Which residue gives this site its character? A phenylalanine in a loop of the target, a broad, greasy aromatic ring that three residues of the starting binder rest against. The target is the plasmid replication, integration and excision activator from Actinomycetes, or possibly one domain of it, and the binder is a nanobody. Nothing here was measured in a laboratory: the structures, the contacts and the effect of every swap are all computed.

Target sequence: MAIQGPIPVTYTMVFPHGCYIVGEVEPVKDFDASSNGRFVQSRDKQTAELVWQVAVMDGDPTLKPAQKTVAVKILAPVQPVPPQPMPGLPFTPVEFDGITVTPYVNAAGRLAYSIKVREMHAPRQTTQPAQSKASAGKDAAR
Starting binder sequence: EVQLVESGGGLVQAGGSLRLSCVASGIAVSKRVMAWYRQPPGNERDWVATIVRRLTFYADSVKGRFTVSRDNAKNTLYLQMNSLEPEDTATYYCWDLLFDIWGQGTLVTVSS

Where does everything sit? Numbers simply count along each chain as shown, not by an antibody scheme. The phenylalanine is the target's Phe91, met by the binder's Val52, Arg53 and Leu55 in CDR2. Nearby, binder Phe57 lies on target Met57, Pro65 and Lys68. On the target's strands, binder Leu97 and Leu98 in CDR3 cover a mostly greasy patch that includes Ala55, Thr69, Val70 and Ala71. At another edge the target is acidic, and binder Lys31 and Arg32 in CDR1 form salt bridges with its Glu24 and Glu26. This starting design is the first baseline.

What happens when Arg32 in CDR1 becomes His and, in the same step, Phe99 in CDR3 becomes Ala? The pair is predicted to improve binding, and the double variant becomes the baseline. Arg32 has a salt bridge with target Glu26, which His32 replaces with a hydrogen bond. Phe99 only grazes Glu26 and Gln53, and Ala99 has no lasting contact. Elsewhere, Arg53 now reaches Val22 and Leu98 reaches Glu26. Since the swaps arrive together, the gain can't be assigned to either one.

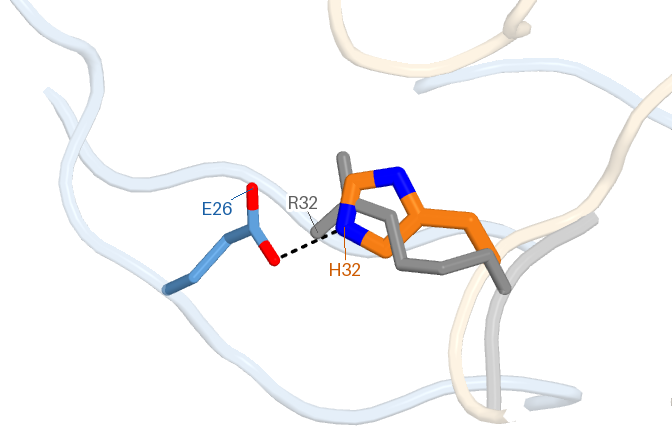
Close-up of the Arg32 to His swap, with the old side chain in gray, the new one in orange and the target's Glu26 in blue. Each close-up shows one of several predicted models, with close polar atoms joined by dashes; only those that persist from model to model count as bonds in the text.

Does a charge at the rim of CDR2 matter, if Tyr58 becomes Glu? The prediction shows essentially no change, so the baseline stays. Neither Tyr58 nor Glu58 holds a steady contact with the target, which probably explains the flat result. Small gains nearby, Val52 meeting Phe91 and Phe57 meeting Pro65, bring no visible benefit.

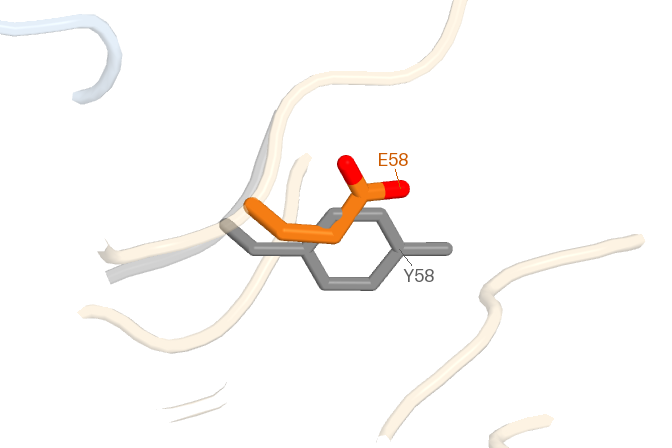
Close-up of the Tyr58 to Glu swap, with no target residue close enough to be drawn.

What if the CDR2 residue facing Phe91 grows, with Leu55 to Trp? This step is predicted to bind worse, and the baseline is kept. Leu55 lies against Phe91; Trp55 keeps that contact and adds Pro90, while Val52 also touches Phe91. The contacts alone would not foretell a loss. Trp is much bulkier than Leu, so crowding may be the cost, though that is only an inference.

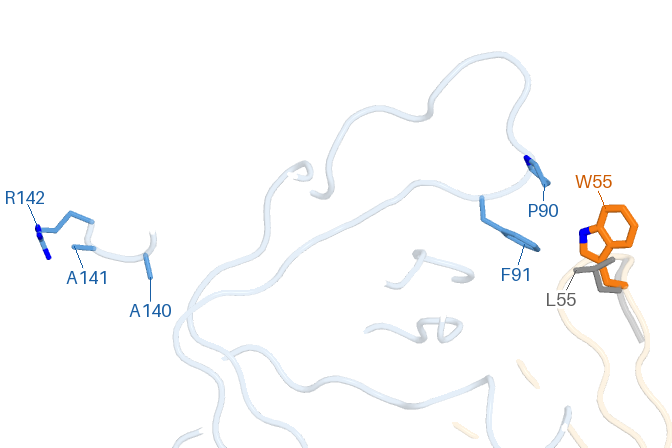
Close-up of the Leu55 to Trp swap, with the target's Pro90, Phe91, Ala140, Ala141 and Arg142.

And a smaller increase in size close by, Val52 to Leu? The predicted effect is negative, and the baseline again stands. Val52 sits on target Val22 in the middle of CDR2's footprint. Leu52 holds Val22 and gains Phe91, and Phe57 picks up Pro65, but Arg53 loses its packing on Val22. The extra length of Leu may disturb its neighbor, although the mixed contacts do not settle the matter.

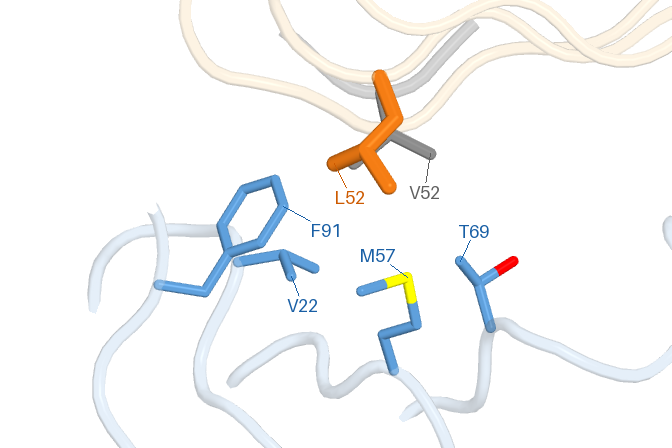
Close-up of the Val52 to Leu swap, with the target's Val22, Met57, Thr69 and Phe91.

Is the charge on Arg53, also in CDR2, needed, or will a greasy side chain do, as in Arg53 to Ile? The two come out level in the prediction, so the swap is not carried forward. The side chain of Arg53 hydrogen-bonds to the backbone of target Val22 and also lies on Val22 and Phe91. Ile53 gives up the hydrogen bond but keeps both packing contacts. Those shared greasy contacts may be enough to offset the lost polar one.

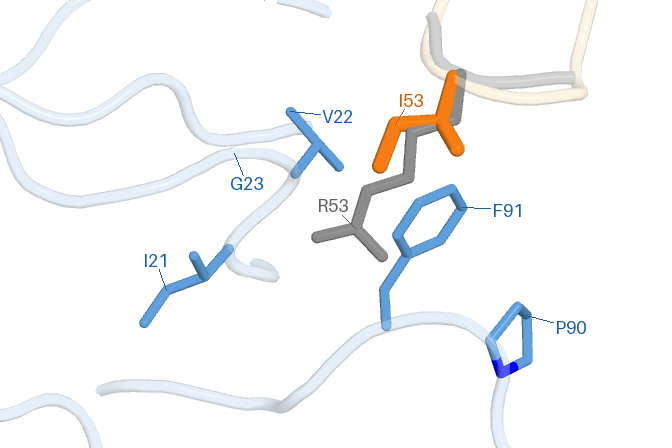
Close-up of the Arg53 to Ile swap, with the target's Ile21, Val22, Gly23, Pro90 and Phe91.

What does one added hydroxyl do in Phe57 to Tyr, at the far end of CDR2? Very little: predicted binding is about the same, and the baseline does not move. Phe57 rests on target Met57, while Tyr57 covers Met57 and Pro65, with Val52 also gaining Phe91. Both side chains are aromatic and close in size, which plausibly explains why they are interchangeable here.

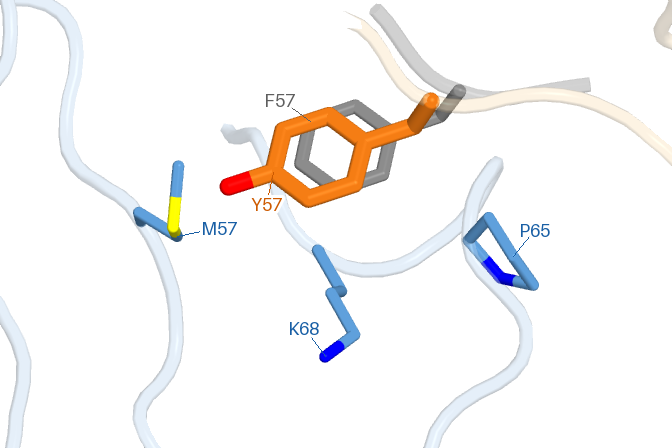
Close-up of the Phe57 to Tyr swap, with the target's Met57, Pro65 and Lys68.

Can an aromatic ring replace the leucine in CDR3 that covers the target's strands, through Leu98 to Phe? It comes out behind in the prediction, and Leu98 remains. Leu98 touches Glu26, Gln53, Val54, Ala55 and Ala71, and Phe98 touches the very same five. Val2 even gains the target's Phe31, and Phe57 gains Pro65. The contact list does not account for the loss; the larger, stiffer ring may simply fit this patch less comfortably.

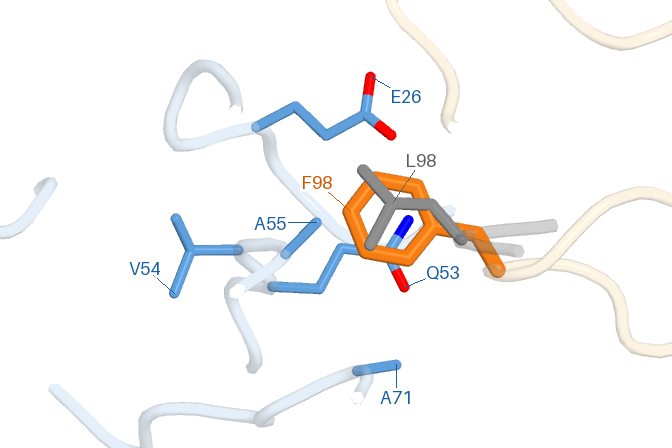
Close-up of the Leu98 to Phe swap, with the target's Glu26, Gln53, Val54, Ala55 and Ala71.

What becomes of the acidic edge when Lys31 in CDR1 turns into Tyr? Binding is predicted to be much worse, so the baseline holds. Lys31 makes only light contact with target Glu24 in this baseline, though it formed a salt bridge there in the starting design. With Tyr31 the model finds no placement it can trust, so no new contacts can be read. Losing a positive charge beside an acidic residue is a likely contributor.

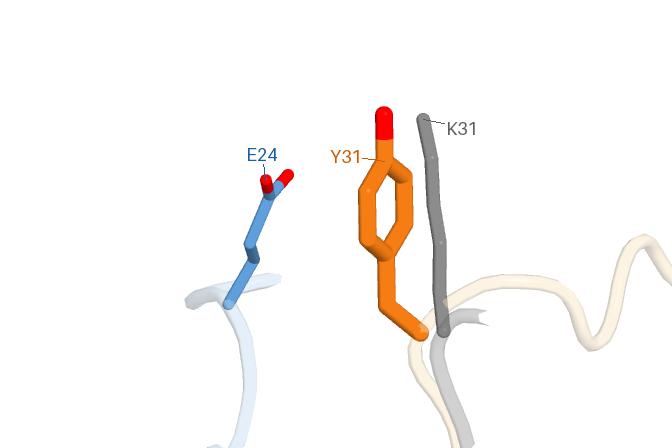
Close-up of the Lys31 to Tyr swap, with the target's Glu24.

How does the other CDR3 leucine respond to a small polar replacement, Leu97 to Thr? The predicted effect is strongly negative, and the swap is dropped. Leu97 lies across target Ala55, Thr69, Val70 and Ala71. For Thr97 the modelled complex is too uncertain to describe. Thr is smaller than Leu, so it probably fills this patch less well.

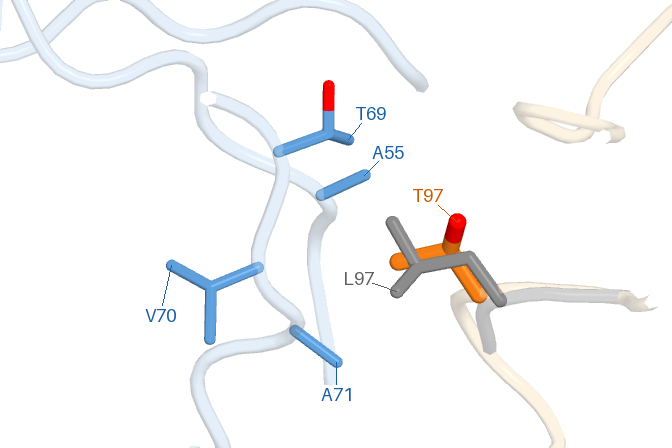
Close-up of the Leu97 to Thr swap, with the target's Ala55, Thr69, Val70 and Ala71.

What if two loops change at once, Arg53 to Ser in CDR2 and Leu98 to Phe in CDR3? Together they are predicted to impair binding, and the baseline is unchanged. Arg53 loses its hydrogen bond to the Val22 backbone and its packing on Phe91, as Ser53 merely brushes Val22. Phe98 again touches the same five target residues as Leu98. That Phe was already predicted to be worse on its own against this baseline, so it could account for the loss; what Ser53 adds remains unknown.

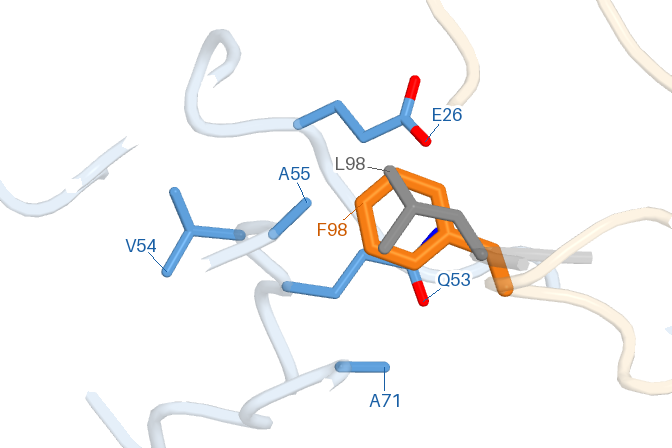
Close-up of the Leu98 to Phe swap from the paired step, with the target's Glu26, Gln53, Val54, Ala55 and Ala71.

Can a residue that touches nothing still count, as in Thr50 to Gly at the start of CDR2? This step comes out ahead in the prediction, and Gly50 enters the baseline. Neither Thr50 nor Gly50 keeps a steady contact with the target, and no neighboring contact is seen to change. The contacts therefore offer no explanation. Gly is smaller and more flexible, so an indirect effect on the loop is possible.

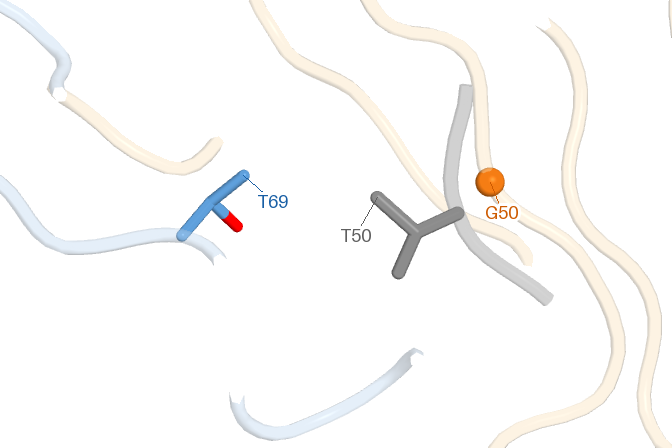
Close-up of the Thr50 to Gly swap, with the target's Thr69.

Would a side chain that stays greasy but is shorter serve at the CDR3 patch, with Leu97 to Val? Predicted binding falls sharply, and Leu97 stays in the baseline. Leu97 covers target Ala55, Thr69 and Val70, but the model cannot place the Val97 variant with confidence. Val is greasy and Thr is polar, yet both are smaller than Leu and both fare badly, which points toward size as the shared problem.

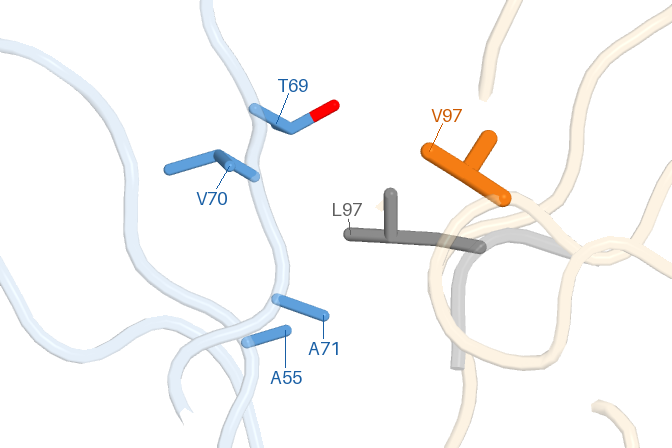
Close-up of the Leu97 to Val swap, with the variant laid onto the earlier design's pose beside the target's Ala55, Thr69, Val70 and Ala71.

Which suits the acidic edge better once His32 in CDR1 is swapped back to Arg? Arg32 is predicted to bind better, and it joins the baseline. The hydrogen bond from His32 to target Glu26 becomes a salt bridge, although Lys31 loses its packing on Glu24. A full positive charge facing a negative one is a reasonable explanation for the gain.

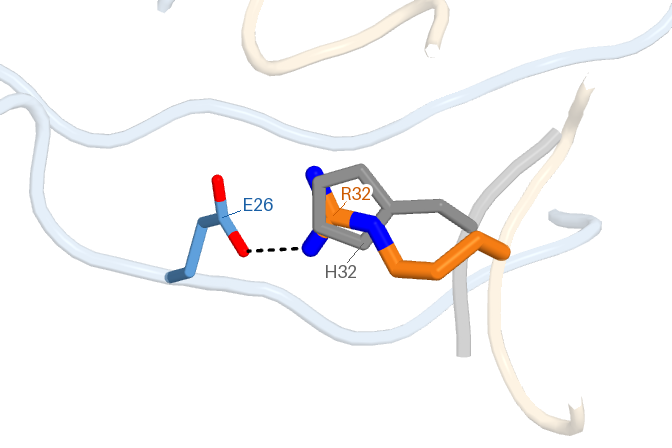
Close-up of the His32 to Arg swap, with the target's Glu26.

What follows when Arg32 becomes Lys while Leu98 becomes Pro? The combination is predicted to bind far worse, leaving the baseline as it was. Arg32 holds its salt bridge with Glu26. Leu98 covers its five target residues, and its backbone hydrogen-bonds to Gln53. No dependable complex is modelled for the double variant, so the fate of these contacts is unknown. Lys keeps the positive charge, while Pro lacks the backbone NH of other residues and may upset the loop, but the two effects cannot be separated.

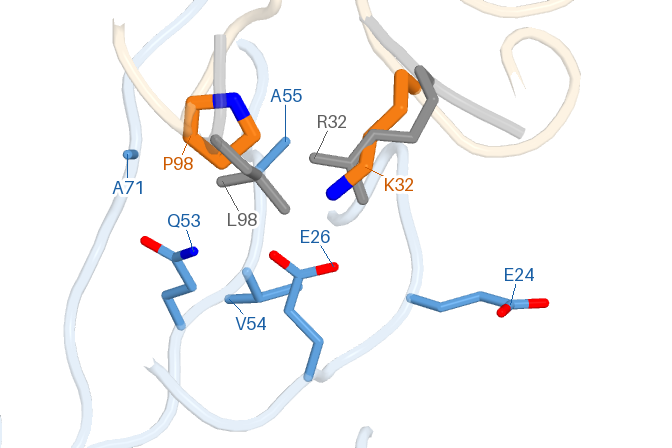
Close-up of the Arg32 to Lys and Leu98 to Pro swaps, with the variant laid onto the earlier design's pose beside the target's Glu24, Glu26, Gln53, Val54, Ala55 and Ala71.

Does Leu98 to Phe read differently now that the baseline carries Gly50 and Arg32? It is predicted to impair binding, this time by a large margin, and the baseline stays. Phe98 still packs against the same five target residues, but its backbone bond to Gln53 is gone. Other contacts go too: Asp46 with Arg110, Phe57 with Lys68 and Leu97 with Val70. Arg53 gains a hydrogen bond to the Val22 backbone. The bulkier ring may push the surrounding interface out of place.

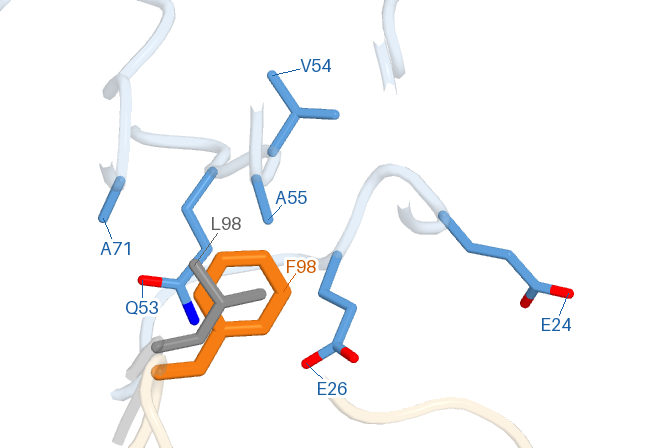
Close-up of the Leu98 to Phe swap on the later baseline, with the target's Glu24, Glu26, Gln53, Val54, Ala55 and Ala71.

Which design finishes as the best? It is the baseline left standing, which differs from the start by only two swaps, Thr50 to Gly and Phe99 to Ala, with Arg32 restored. It is predicted to bind far better than the starting design, and its modelled interface is confident.

Final binder sequence: EVQLVESGGGLVQAGGSLRLSCVASGIAVSKRVMAWYRQPPGNERDWVAGIVRRLTFYADSVKGRFTVSRDNAKNTLYLQMNSLEPEDTATYYCWDLLADIWGQGTLVTVSS

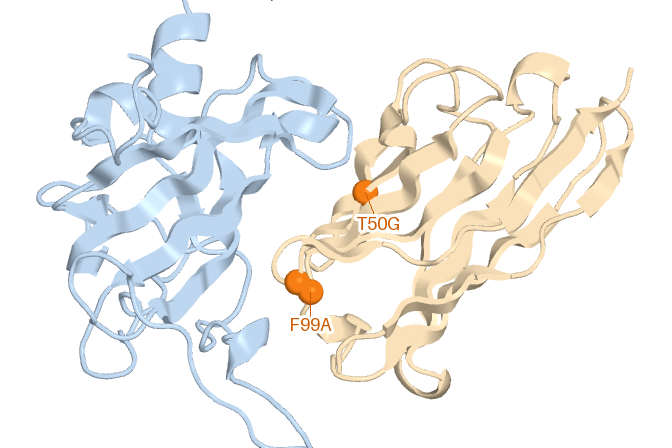
The whole final complex, with the target in pale blue, the binder in pale orange and the side chains that differ from the start as orange spheres.

What, then, does this target want from a binder? The predictions favor leucine at 97 and 98, where CDR3 covers the strand patch. Position 97 seems to need Leu's full size, since Thr and Val both fare far worse. Position 98 does not welcome Phe, and Pro is a doubtful choice, tested only alongside another swap.

And at the acidic edge? Positive charge is favored: Lys31 over Tyr opposite Glu24, and Arg32 over His opposite Glu26. Whether Lys could serve at 32 remains open.

How should CDR2 meet Phe91 and its surroundings? With greasy side chains of modest size: Val52 is favored over Leu, and Leu55 over Trp. Position 53 accepts Arg or Ile, and 57 accepts Phe or Tyr. Position 58 tolerates Glu without gain.

Which lessons need more caution? Gly50 is favored for reasons the contacts do not show. Ala99 belongs to the best design, but it was only ever introduced together with another swap, so its own share is unproven. Val33, Asp46, Trp47 and Trp102 also contribute contacts in the final model, to Thr69, Arg110, Pro65 with Ala66, and Ala107 respectively, but no swap tests them.

What is best avoided? Shortening Leu97, adding bulk at 52, 55 or 98, and giving up the positive charge at 31. More contacts alone are a poor guide, because several swaps keep or extend them and are still predicted to bind worse.